# Editing a minibinder against a Pseudomonas copper-binding protein

The surface this binder covers is mostly helical, with a short loop at one end. Glutamates and an arginine lie among small and hydrophobic side chains. It belongs to a four-helix bundle copper-binding protein from Pseudomonas.

Target sequence: MNEEHRFQSCIAACSSCATACESCMAACLSEERAATLTRCIQLCRDCADICHSCASLMIRESEYASAMCHVCLVVCIDCGEECAVHGNNHCQECARACQLCAEECELMADWHGAAPLP

Starting binder: NEEENARASAELWALQRSARERLPESGSEADYREIIRELERFIRENPDFPNIELARRFLARVRASQRAARQ

Folding the sequences together gives this model.
């Protein structure tokens, strides 16, 4: 897989994840038991902001895209794990998007060559 | 149901974390085989998990990593 294809795949995954996290946060706030979802809401907010910024920096080929992609990987793992424990459909969909985004960020860091995990 | 889906989803994320912690720098052949076996068991035991494709996708990545490590 060439570098340009991997870049485009990661941009798409980050953009989709940002959207899924925004939707999940909004849906969590509408739940009658929103207080039980406080950590999920906090992580979705952070994940959405970071994924959006990561996608933007990659699109512009910023010298800071690589560093942001590493941060994006970390937050997607944390957000995905938190969302995964909640049975709400929007949480499960967010966990799915976080997994795909984390995997794309790992592929950019070369799973085999470096410790791509934080 | 939603509770079973959450249980399966959380189990898959725990397996993924275990793989991320054990495999990249110091993963032995035994570590690869155990992670692969656990993922295969997860897939067999959770046929109705709506996001089962995520498990298959991750398993394929672990198998590819195992092949690369053998070289």
């Amino acid at each position: 897989m060439n570098e340009e294809h991997r870049f485009q795949s990661c941009i798409a995954a980050c953009s989709s994840c940002a959207t899924a996290c925004e939707s999940c946060m909004a849906a969590c706030l509408s739940e009658e038991r929103a207080a039980t979802l406080t950590r999920c809401i906090q992580l979705c907010r952070d994940c959405a902001d970071i994924c959006h910024s990561c996608a933007s920096l990659m699109i512009r080929e910023s010298e800071y895209a690589s560093a942001m992609c590493h941060v994006c990987l970390v937050v997607c793992i944390d957000c995905g794990e938190e969302c995964a424990v909640h049975g709400n459909n929007h949480c499960q969909e967010c966990a799915r998007a976080c997994q795909l985004c984390a995997e794309e960020c790992e592929l950019m860091a070369d799973w085999h060559g470096a410790a791509p995990l934080p | 149901n939603e509770e079973e889906n959450a249980r399966a989803s959380a189990e898959l994320w725990a397996l993924q974390r275990s793989a991320r912690e054990r495999l990249p720098e110091s993963g032995s052949e035994a570590d690869y085989r155990e992670i692969i076996r656990e993922l295969e068991r997860f897939i067999r035991e959770n046929p109705d998990f709506p996001n089962i494709e995520l498990a298959r996708r991750f398993l394929a990545r672990v198998r590819a990593s195992q092949r690369a490590a053998r070289q």

The binder meets this surface mainly through helices 1 and 3, with its Trp13 lying against the target's Ile77, Gly80, Glu81, Ala84, Cys98 and Gln99. Below, residues numbered up to 71 are the binder's, and higher ones are the target's.

All structures and binding outcomes here are computer predictions, not measurements. Each round edits the incumbent, the best design so far, and is judged against it.

## Round 1: R20H

Q: Arg20, on helix 1, rests against the target's Ile77, Glu106 and Leu117 and forms a salt bridge with Glu106. What does histidine do here?

A: It is expected to hurt badly, and the binder has no reliable predicted placement. Shorter and mostly neutral, histidine probably cannot replace the charge pairing.

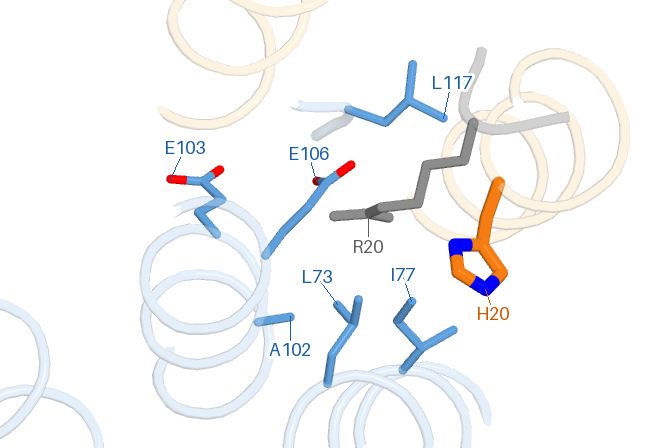
R20H near Ile77, Glu106 and Leu117, with the old side chain gray, the new one orange and target residues blue. Throughout, dashed lines are the polar contacts of just the one model drawn; the discussion ignores those that don't recur across predictions.

## Round 2: A6L

Q: Ala6, on helix 1, only grazes the target's Ala84 through Gly87 and Gln92. How does leucine fare?

A: The edit is expected to hurt considerably. Leu6 packs against Val85, His86 and Gly87, but Glu2 loses Gly87. Despite some new contacts elsewhere, the bulk may disturb how the helix sits.

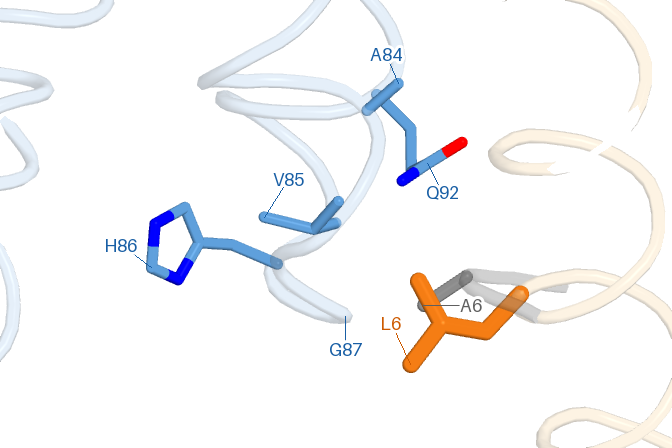
A6L beside Val85, His86 and Gly87.

## Round 3: E2A/Q16I

Q: On helix 1, Glu2 touches the target's Gly87, and Gln16 hydrogen-bonds to Gln99. What follows when both become nonpolar?

A: Together they are expected to hurt severely, leaving the binding geometry uncertain. Isoleucine cannot make that side-chain hydrogen bond, though either edit could be responsible.

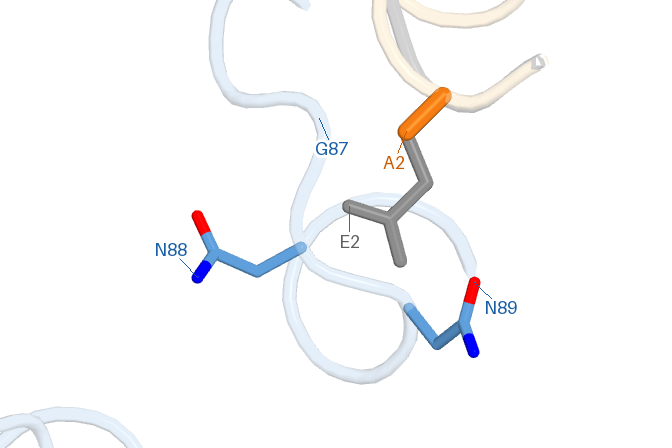
E2A overlaid on the incumbent's pose, near Gly87 and Asn89.

## Round 4: E2Q/N51D

Q: Glu2 lies against the target's Gly87, and Asn51, in a binder loop, against Arg96. What comes of trading an acid for an amide at one and the reverse at the other?

A: The pair is expected to help, and this design becomes the incumbent. Both contacts persist, while Gln2 adds a hydrogen bond to Asn89 and Asp51 a salt bridge with Arg96. Ala10 also settles against Val85. Either new polar interaction could explain the gain.

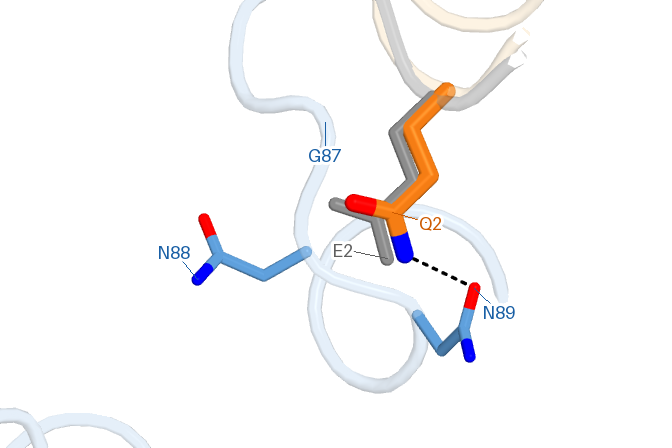
E2Q beside Gly87, Asn88 and Asn89.

## Round 5: R20K

Q: Arg20 now contacts the target's Ile77 and pairs with Glu106. Is lysine equivalent?

A: Lysine is expected to hurt. It keeps the salt bridge and the Ile77 contact but no longer packs against Glu106. Arginine's broad, flat tip may matter alongside its charge.

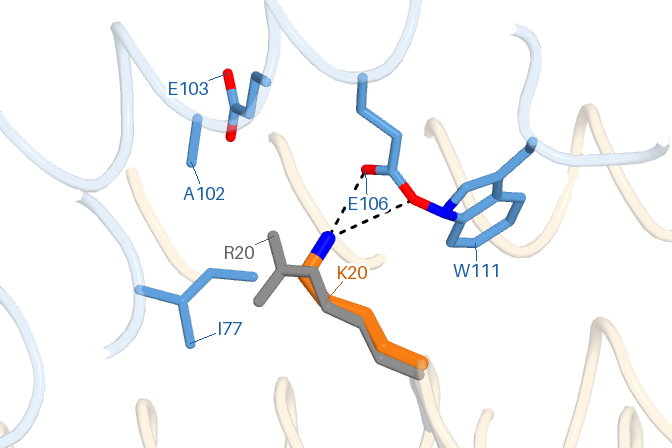
R20K near Ile77 and Glu106.

## Round 6: A10N

Q: Ala10, on helix 1, sits against the target's Val85. What does asparagine change?

A: This swap is expected to hurt. Asn10 merely brushes Ala84 and Val85, and Ser9 loses its packing on Ala84. A larger, polar group seems ill suited to this close hydrophobic contact.

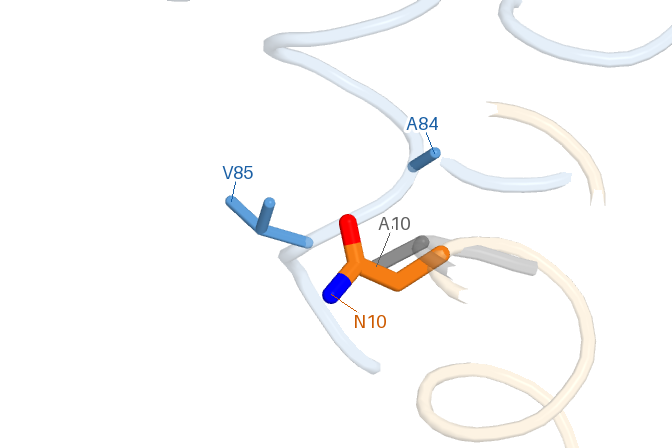
A10N beside Ala84 and Val85.

## Round 7: F58S

Q: Phe58, on helix 3, makes only glancing contact with the target's Gln99 and Glu103. What happens with serine?

A: Little difference is expected, and the incumbent stays. Ser58 skims Gln99, suggesting the ring contributes little directly. Arg20 loses its Glu106 salt bridge and Arg57 its packing on Glu103, so the contacts do not fully explain the tie.

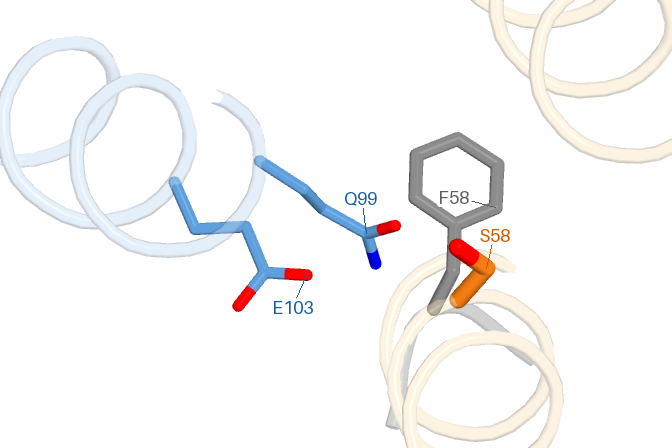
F58S near Gln99 and Glu103.

## Round 8: R17F

Q: Arg17, on helix 1, forms salt bridges with the target's Asp78 and Glu81. How does phenylalanine compare?

A: It is expected to hurt greatly, and no trustworthy pose emerges. A neutral ring likely leaves these acids without a partner.

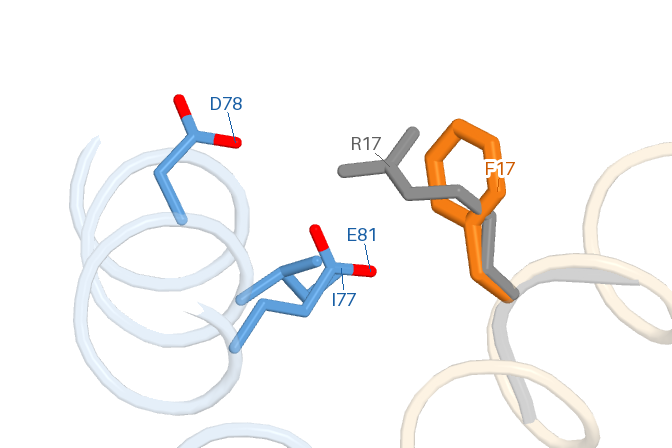
R17F overlaid on the incumbent's pose, near Asp78 and Glu81.

## Round 9: Q2S/L54H

Q: Gln2 contacts the target's Gly87 and Asn89. Leu54, on helix 3, nestles against Arg96, Gln99 and Leu100, with a backbone hydrogen bond to Gln99. What do serine and histidine do?

A: The combination is expected to hurt substantially. Ser2 makes no lasting contact, His54 keeps only packing on Gln99, and Ser9, Arg57 and Arg61 each lose some packing. Both sites seem to suffer, so neither edit takes sole blame.

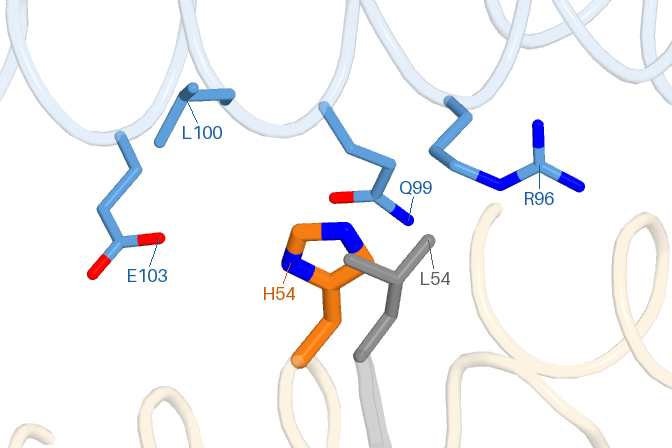
L54H near Arg96, Gln99 and Leu100.

## Round 10: A6G

Q: Ala6 lightly touches the target around Val85 and Gly87. What if its methyl group goes?

A: Glycine is expected to hurt. It still grazes the target, but Gln2 loses its bond to Asn89 and Arg20 its packing on Glu106. Glycine may loosen the helix where leucine crowds it.

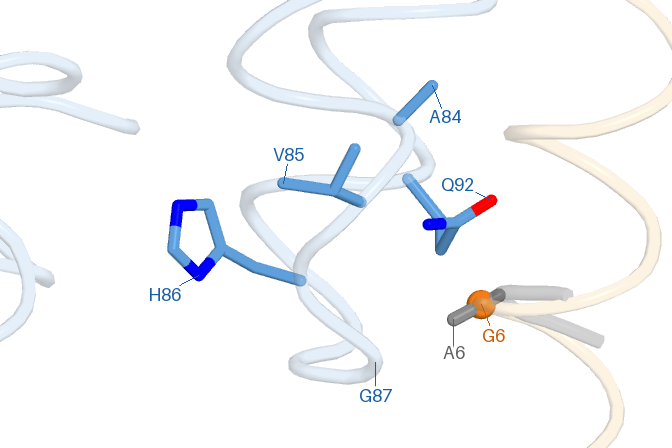
A6G near Ala84, Val85, Gly87 and Gln92.

## Round 11: A6Y/R61K

Q: Ala6 skims the target's loop, while Arg61, on helix 3, lies against Glu103 and pairs with Glu106. How do tyrosine and lysine fare?

A: They are expected to hurt heavily, with no dependable arrangement of the complex. Crowding at position 6 would echo A6L, but lysine's share is unknown.

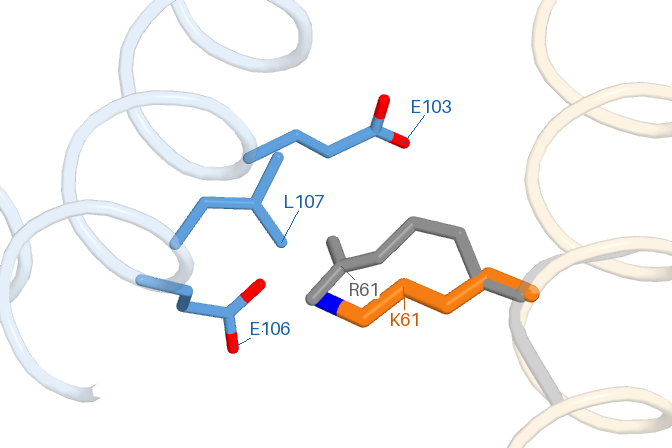
R61K overlaid on the incumbent's pose, near Glu103 and Glu106.

## Round 12: L54W

Q: Leu54 fits against the target's Arg96, Gln99 and Leu100. What does tryptophan bring?

A: It is expected to hurt a great deal. Trp54 packs only on Gln99. Gln2 gains a hydrogen bond to the Gly87 backbone, but Ser9 loses Ala84 and Gln92, and Gln16 its bond to Gln99. Rigid rings, here and in L54H, may fit this spot poorly.

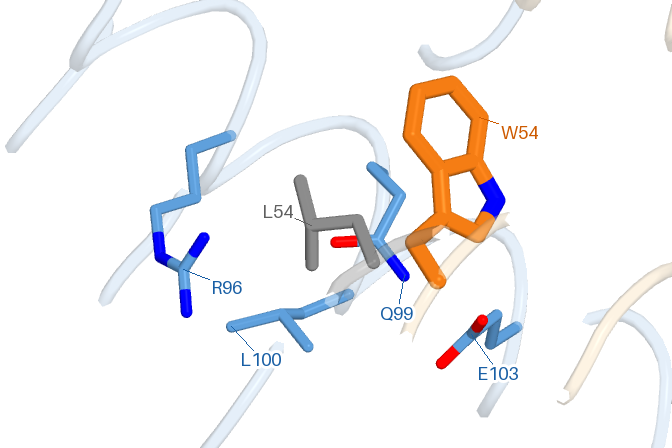
L54W near Arg96, Gln99 and Leu100.

## Round 13: R57N

Q: Arg57, on helix 3, lies across the target's Leu100 and Glu103, forming salt bridges with Glu103 and Glu104. What about asparagine?

A: The change is expected to hurt. Asn57 holds no stable contact, and Leu54 loses its backbone hydrogen bond. Asparagine probably lacks both the reach and the charge.

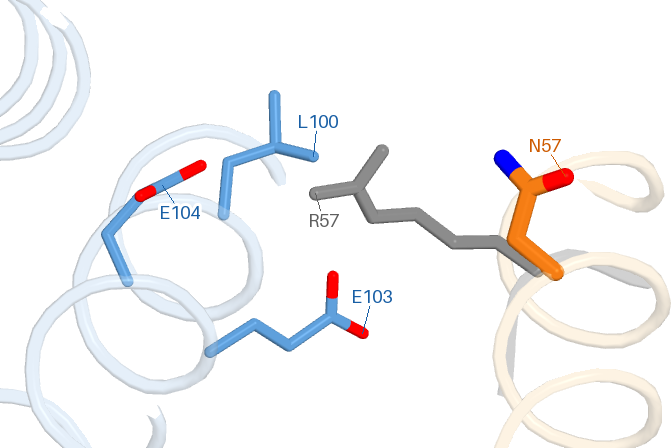
R57N near Leu100, Glu103 and Glu104.

## Round 14: R57H/F58L

Q: Arg57 pairs with the target's Glu103 and Glu104, while Phe58 brushes Gln99 and Glu103. What do histidine and leucine offer?

A: Jointly they are expected to hurt sharply. His57 keeps just a hydrogen bond to Glu103, and Leu58 has no consistent contact. Asp51 and Leu54 stop packing on Arg96, and Arg20 on Glu106. Earlier rounds point toward the lost arginine, though this one cannot separate the edits.

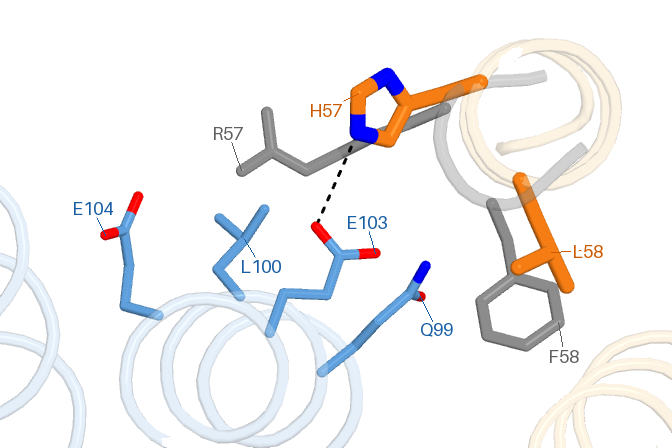
R57H/F58L near Gln99, Leu100, Glu103 and Glu104.

## Round 15: A10L/R20M

Q: Ala10 touches the target's Val85, and Arg20 contacts Ile77 and Glu106. What happens with leucine and methionine?

A: These edits are expected to hurt badly, and the binder's position becomes unclear. Added bulk at 10, lost charge at 20, or both could be the cause.

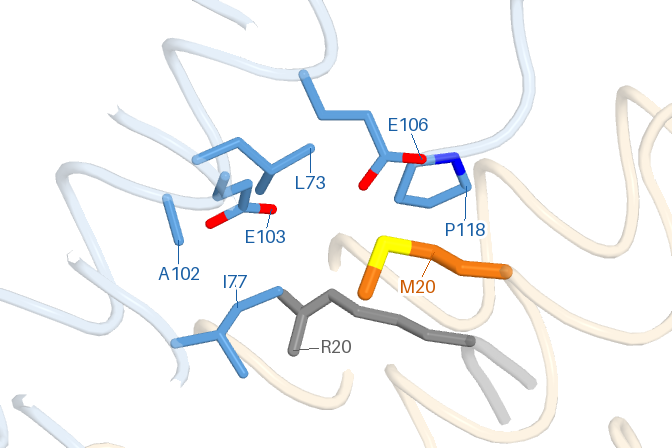
R20M overlaid on the incumbent's pose, near Ile77 and Glu106.

## Round 16: R20I/R61Y

Q: Arg20 and Arg61 both pair with the target's Glu106, while resting on Ile77 and Glu103 respectively. How do isoleucine and tyrosine compare?

A: The double swap is expected to hurt severely, yielding no convincing pose. Glu106 presumably loses both positive partners, though the individual costs are unknown.

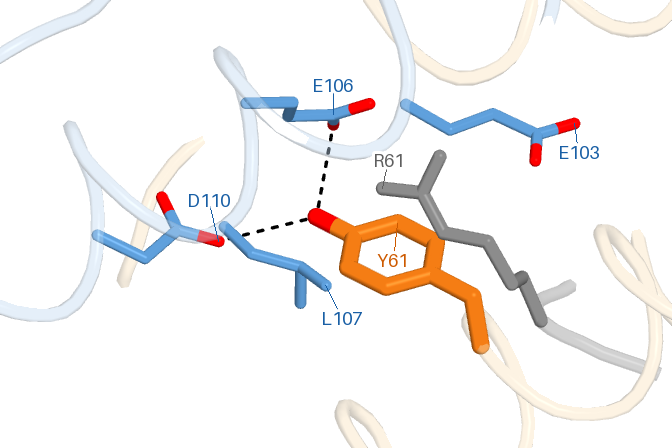
R61Y overlaid on the incumbent's pose, near Glu103 and Glu106.

## Round 17: P24A

Q: Pro24, in helix 1, has no persistent contact with the target. What does alanine do?

A: Alanine is expected to help, and this design becomes the incumbent. Ala24 has no lasting contact either, so direct interactions do not explain the gain. Replacing proline may steady the helix.

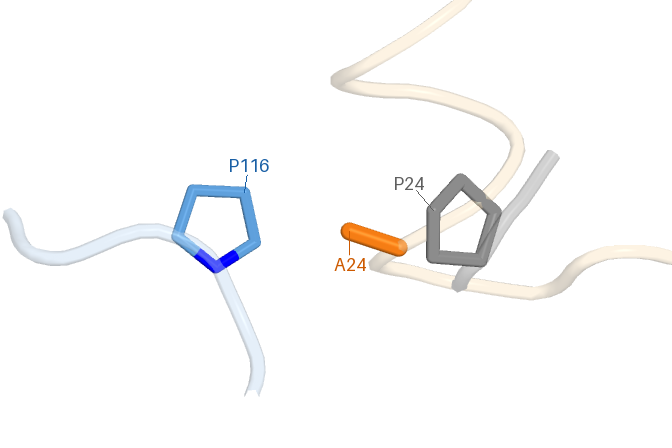
P24A with the target's Pro116.

## What this target wants

The best design carries E2Q/N51D/P24A. It is predicted to bind far better than the starting design, with a confidently modelled interface.

Final binder: NQEENARASAELWALQRSARERLAESGSEADYREIIRELERFIRENPDFPDIELARRFLARVRASQRAARQ

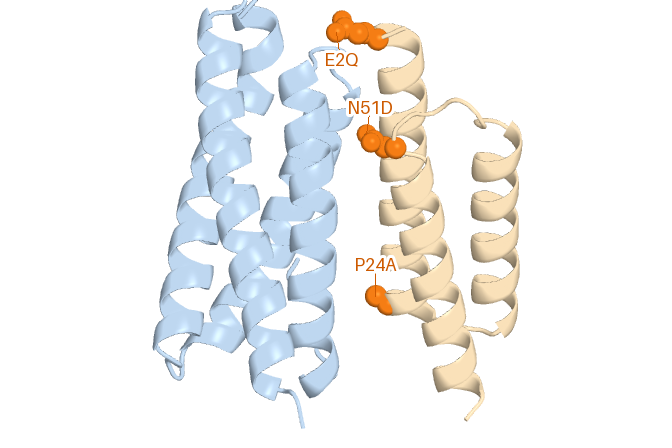
The final complex, with the target pale blue, the binder pale orange and side chains that differ from the start as orange spheres.

The predictions favor arginines facing the target's acids: Arg17 at Asp78 and Glu81, Arg20 at Glu106, and Arg57 at Glu103. Arg61 also pairs with Glu106, though it is never edited alone. Between the helices' polar contacts, Leu54 supplies packing against Arg96 and Gln99. Trp13 packs broadly across the target, but no round tests it.

Polar partners complete the modelled interface: Ser9 with Gln92, Gln16 with Gln99, and, favored as a pair, Gln2 with Asn89 and Asp51 with Arg96. Alanine is preferred at 6 and 10, and over proline at 24, while position 58 tolerates serine.

The predictions argue against bulk or glycine at 6, larger side chains at 10, aromatic rings at 54, and shorter or neutral replacements for the arginines facing the target's acidic residues.